Q: The target is a rhodanese-related sulfurtransferase from the Terrabacteria group, possibly a single domain of it: MSILADIQKWYASNCDGEWEHGFGITINTLDNPGWSVTINLKDTNLEGKNFEPFQNEASEERWIYCSVEENKFRGAGDETKLEEILKVFLDWAFVAKRRLVETARTAH

The starting nanobody, numbered sequentially along its chain, is: QVQLVESGGGLVQAGASLRLSCAASGSPYEVIFERIGWYRQAPGKQRELVAAIFILGGFINYADSVKGRFTISRDRAKNMVYLQMNSLKPEDTAVYYCNFRVQKEQKLWASWGQGTQVTVSS

A: All structures here, and all verdicts on whether binding rises, falls or holds, are computed rather than measured.

Q: What's Arg35→Ser/Leu56→Ile in the nanobody likely to do to binding?

A: Likely diminish it, so the starting design remains the baseline. There, Arg35 in CDR1 forms a salt bridge with target Glu57, while Leu56 in CDR2 only grazes target Glu69. The variant has no reliable modelled pose, and neither mutation can be blamed alone.

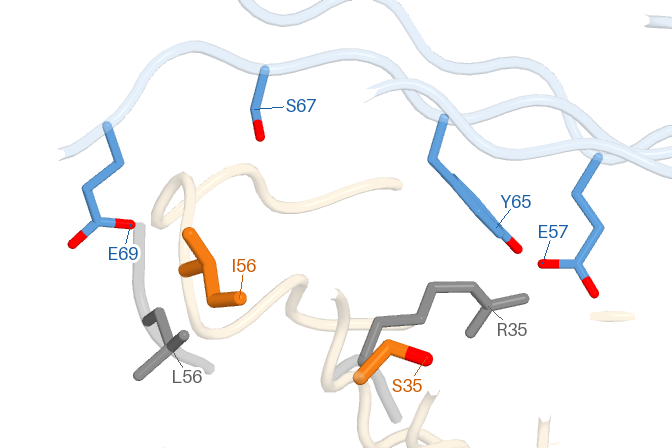
Arg35→Ser/Leu56→Ile, with old side chains gray, new ones orange, and target Glu57, Tyr65, Ser67 and Glu69 blue. In every panel, a dashed line is a polar contact in that particular model; the discussion ignores those that don't recur across predictions.

Q: Is the Gln103→Val design predicted to bind more tightly than the baseline?

A: Yes, and it becomes the baseline. In CDR3, Gln103 lies against target Leu30 and hydrogen-bonds to target Ser36. Valine gives up that bond but touches target Leu30, Trp63 and Ala76, suggesting that a compact nonpolar side chain suits this hydrophobic patch. Binder Phe33 also gains contact with target Cys66, and binder Glu105 a backbone hydrogen bond to target Ser36.

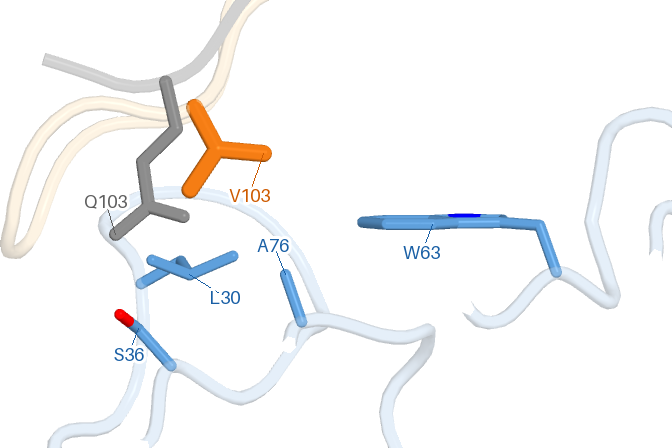
Gln103→Val with target Leu30, Ser36, Trp63 and Ala76.

Q: What's the predicted binding outcome of Arg35→Met/Leu108→Ile?

A: A large reduction. Baseline Arg35 bonds to target Glu57 and Tyr65. Leu108 in CDR3 rests against target Leu30, Asn32 and Trp63, with backbone hydrogen bonds to Asp31 and Asn32. Methionine removes a charge and isoleucine branches closer to the backbone, but without a dependable pose their effects are unclear.

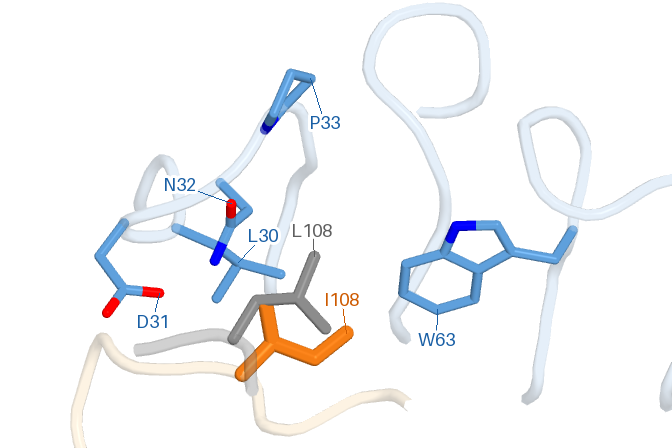
Leu108→Ile with target Leu30, Asp31, Asn32 and Trp63.

Q: Does Arg35→Val cost any predicted binding?

A: Yes, so the baseline stands. Valine touches target Tyr65 but cannot make arginine's hydrogen bond to it or the salt bridge to target Glu57. Binder Tyr39 and Phe54 gain contacts, while binder Phe33 loses target Cys66, Arg74 and Gly75. In this design, the losses seem to outweigh the gains.

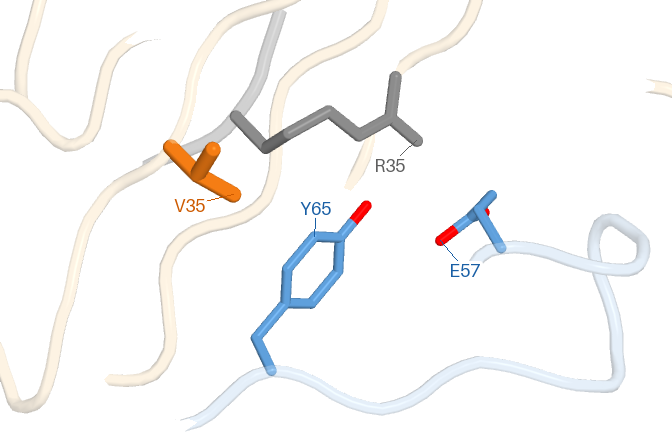
Arg35→Val with target Glu57 and Tyr65.

Q: What's Phe33→Asn likely to do to binding?

A: Likely weaken it. This CDR1 ring sits against target Tyr65, Cys66, Arg74, Gly75 and Ala76. A small polar amide probably cannot cover that strand surface, though the variant cannot be placed with confidence.

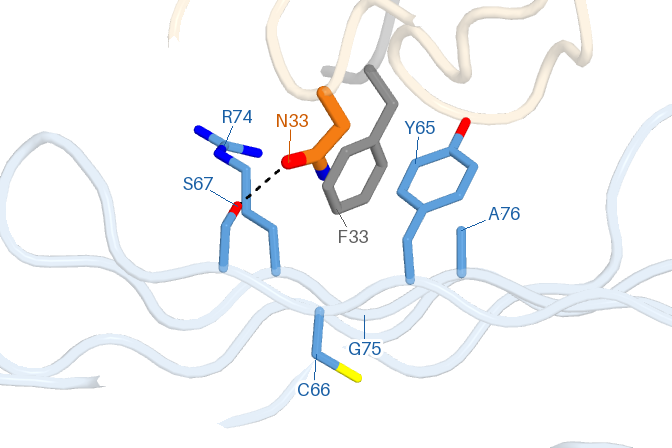
Phe33→Asn with target Tyr65, Cys66, Arg74, Gly75 and Ala76.

Q: Is Phe54→Met/Phe59→Val expected to bind more tightly than the baseline?

A: Yes, and both CDR2 mutations carry forward. Methionine keeps the ring's contacts with target Gln55 and Tyr65, while valine keeps target Pro53 and lets go of Gln55. Less bulky side chains may fit more easily, but the contacts neither explain the gain nor show which mutation supplies it.

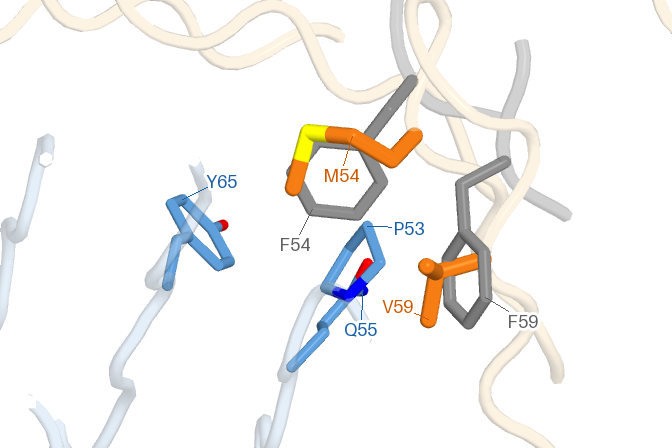
Phe54→Met/Phe59→Val with target Pro53, Gln55 and Tyr65.

Q: What's the computed binding outcome of Phe33→Met?

A: A reduction. Of the ring's target partners, methionine retains only Tyr65, although binder Val59 adds a backbone hydrogen bond to target Gln55. Hydrophobicity alone appears insufficient at position 33.

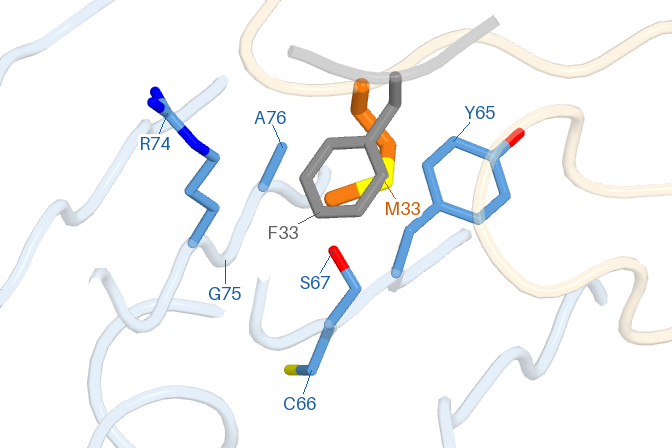
Phe33→Met with target Tyr65, Cys66, Arg74, Gly75 and Ala76.

Q: Does Phe33→Tyr/Val103→Thr cost anything in binding?

A: Yes, the predicted loss is large. Tyrosine holds none of phenylalanine's contacts steadily, and threonine keeps target Leu30 but loses Trp63 and Ala76. Each brings a hydroxyl to a largely nonpolar contact, where burying it may be costly, but their effects cannot be separated.

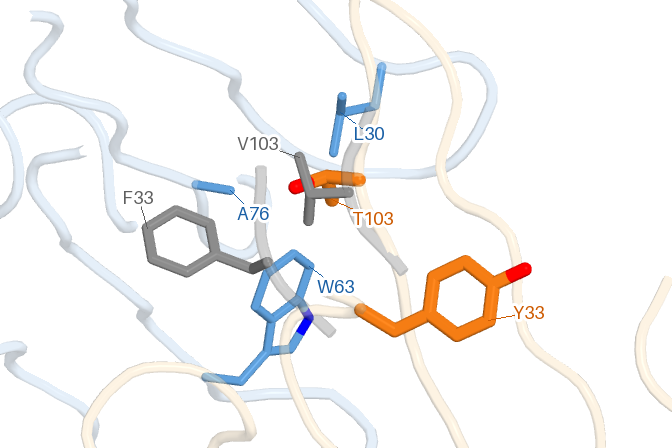
Phe33→Tyr/Val103→Thr with target Leu30, Trp63 and Ala76, the old binder overlaid on the new pose.

Q: What's Phe33→Trp likely to do to binding?

A: Likely diminish it greatly. Tryptophan keeps target Tyr65 and Cys66 and reaches Ser67, but loses Arg74, Gly75 and Ala76. The larger ring apparently cannot settle where phenylalanine does.

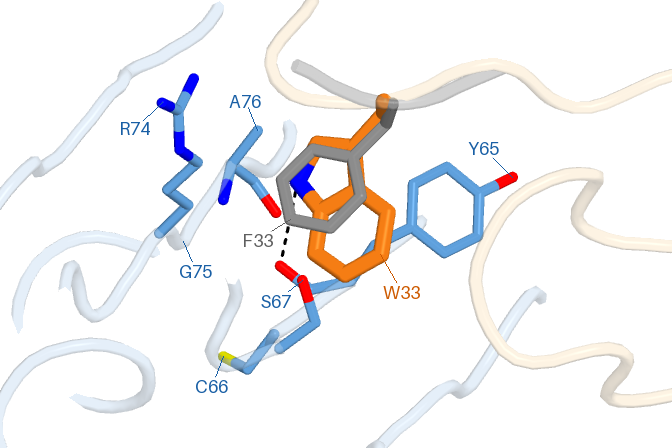
Phe33→Trp with target Tyr65, Cys66, Ser67, Arg74, Gly75 and Ala76.

Q: Does the Phe33→Val design bind more tightly than the baseline?

A: No, predicted binding is far weaker. Valine makes no lasting target contact, probably being too short to fill the ring's place. Binder Leu108 also loses its contact with target Leu30 and its backbone hydrogen bond to Asn32, though binder Met54 gains one to target Gln55.

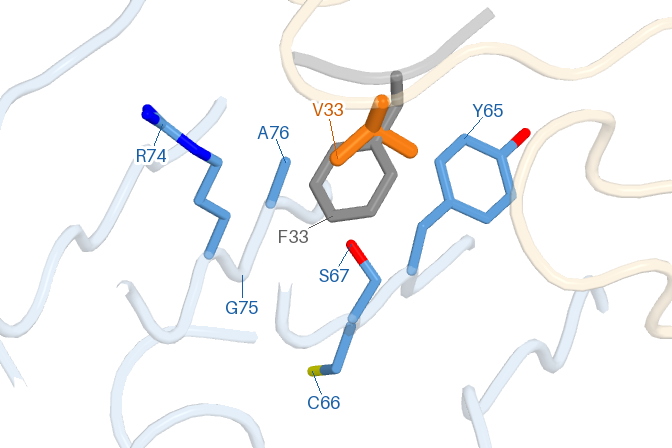
Phe33→Val with target Tyr65, Cys66, Arg74, Gly75 and Ala76.

Q: What's the predicted binding outcome of Lys107→Ile?

A: No meaningful shift, so the baseline keeps lysine. This CDR3 residue lies against target Asp31 and forms a salt bridge with it. Isoleucine keeps the contact without the charge, suggesting that the bridge adds little overall.

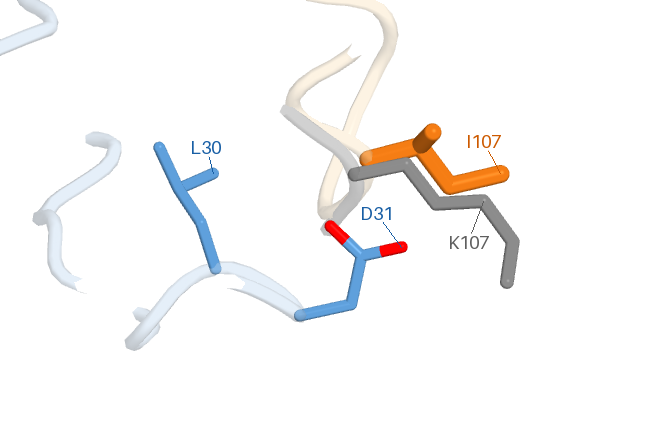
Lys107→Ile with target Leu30 and Asp31.

Q: Does Arg35→Ala cost any modelled binding?

A: Yes, a great deal. Alanine still touches target Tyr65, but the salt bridge to target Glu57 is gone. Binder Arg101 also loses its hydrogen bond to target Tyr65, and binder Leu108 its contact with target Leu30, so a side chain this small may unsettle the wider interface.

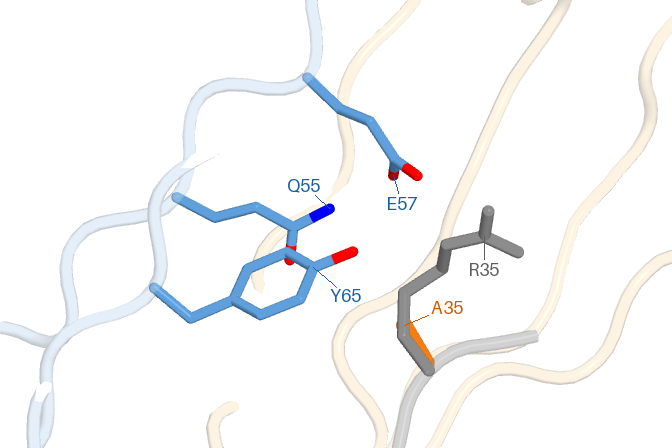
Arg35→Ala with target Gln55, Glu57 and Tyr65.

Q: What's Asn61→Gly/Leu108→Tyr likely to do to binding?

A: Likely reduce it sharply. Asn61 in CDR2 touches target Gln55 and hydrogen-bonds to the backbone of target Glu57, while Leu108 nestles against target Leu30, Asn32 and Trp63. Glycine removes a side chain and tyrosine may crowd leucine's site, but no trustworthy pose emerges to support either explanation.

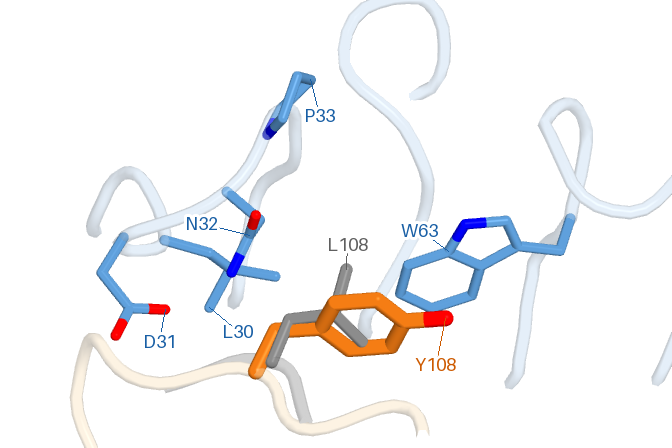
Leu108→Tyr with target Leu30, Asp31, Asn32 and Trp63.

Q: Is Lys107→Ser predicted to bind more tightly than the baseline?

A: Yes, and it joins the baseline. Serine gives up the salt bridge to target Asp31 and only brushes that residue and target Leu30. The bridge again looks dispensable, though the contacts do not explain the improvement.

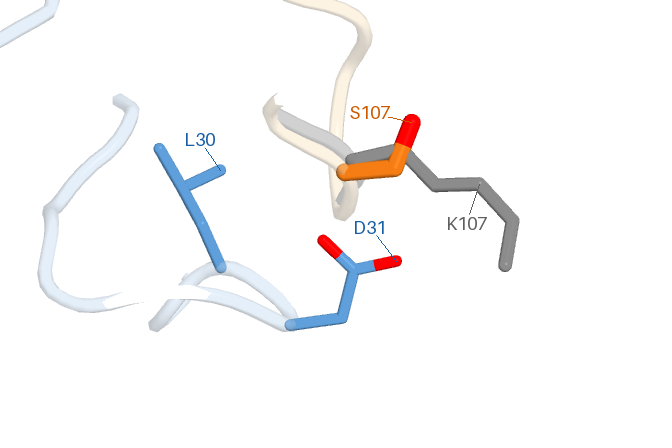
Lys107→Ser with target Leu30 and Asp31.

Q: What's the expected binding outcome of Arg35→Ser/Arg101→Ser?

A: A large reduction. Both arginines form salt bridges with target Glu57 and hydrogen bonds with target Tyr65. Arg101, in CDR3, also leans on target Trp63 and bonds to the backbone of target Glu60. Two short, neutral serines plausibly dismantle this network, although the variant's pose is uncertain.

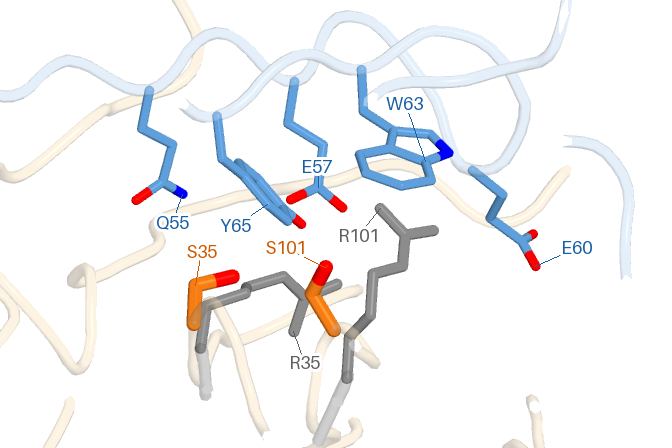
Arg35→Ser/Arg101→Ser overlaid on the earlier design's pose, with target Glu57, Glu60, Trp63 and Tyr65.

Q: Does Val31→Gly/Arg35→Val cost anything in binding?

A: No, it gains predicted binding, and both mutations are kept. Position 31 in CDR1 has no stable target contact before or after. Val35 touches target Tyr65 but lacks arginine's polar bonds to it and Glu57. Meanwhile, binder Ala52 and Val59 gain backbone hydrogen bonds to target Gln55, and binder Met54 reaches target Pro53.

Arg35→Val alone is unfavorable on an earlier baseline, so context appears to matter. Glycine may let the loop adjust, but the intervening mutations at 54, 59 and 107 could also contribute.

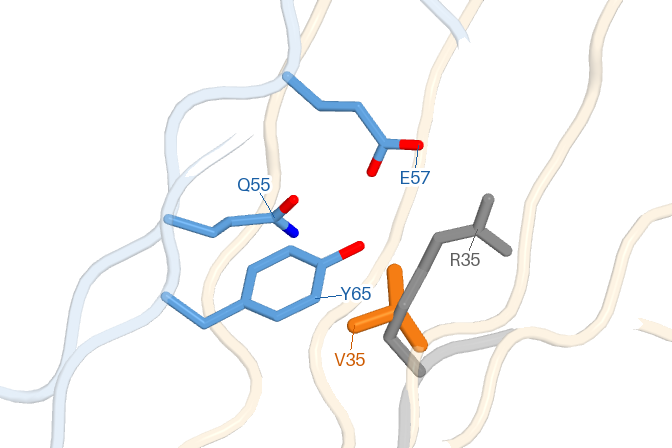
Arg35→Val with target Gln55, Glu57 and Tyr65.

Q: Which design is best overall?

A: The one carrying Val31→Gly/Arg35→Val/Phe54→Met/Phe59→Val/Gln103→Val/Lys107→Ser, which has a confidently modelled interface and is predicted to bind far better than the start: QVQLVESGGGLVQAGASLRLSCAASGSPYEGIFEVIGWYRQAPGKQRELVAAIMILGGVINYADSVKGRFTISRDRAKNMVYLQMNSLKPEDTAVYYCNFRVVKEQSLWASWGQGTQVTVSS

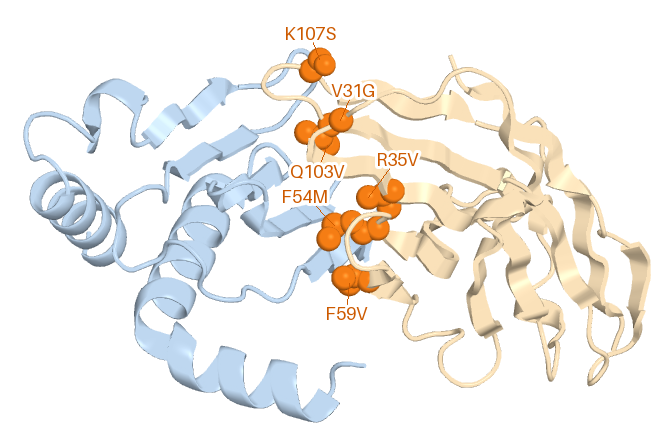
The final complex, with the target pale blue, the binder pale orange, and side chains that differ from the start as orange spheres.

Q: What does this target want from a binder?

A: The predictions favor phenylalanine at binder position 33, covering the target strands around Tyr65 and Gly75. They favor a compact nonpolar valine at 103 near target Trp63, methionine and valine together at 54 and 59 near target Pro53 and Gln55, and serine at 107.

The best design also retains Arg101 against target Glu57, Asn61 beside target Gln55, and Leu108 along the target's Leu30 to Asn32 loop. Replacing these looks risky, though the evidence comes only from paired mutations.

The predictions disfavor smaller, larger or more polar replacements for binder Phe33, and hydroxyls at 33 and 103 together. At binder position 35, alanine fares poorly, and valine is favored over arginine only alongside Gly31 and the other retained mutations.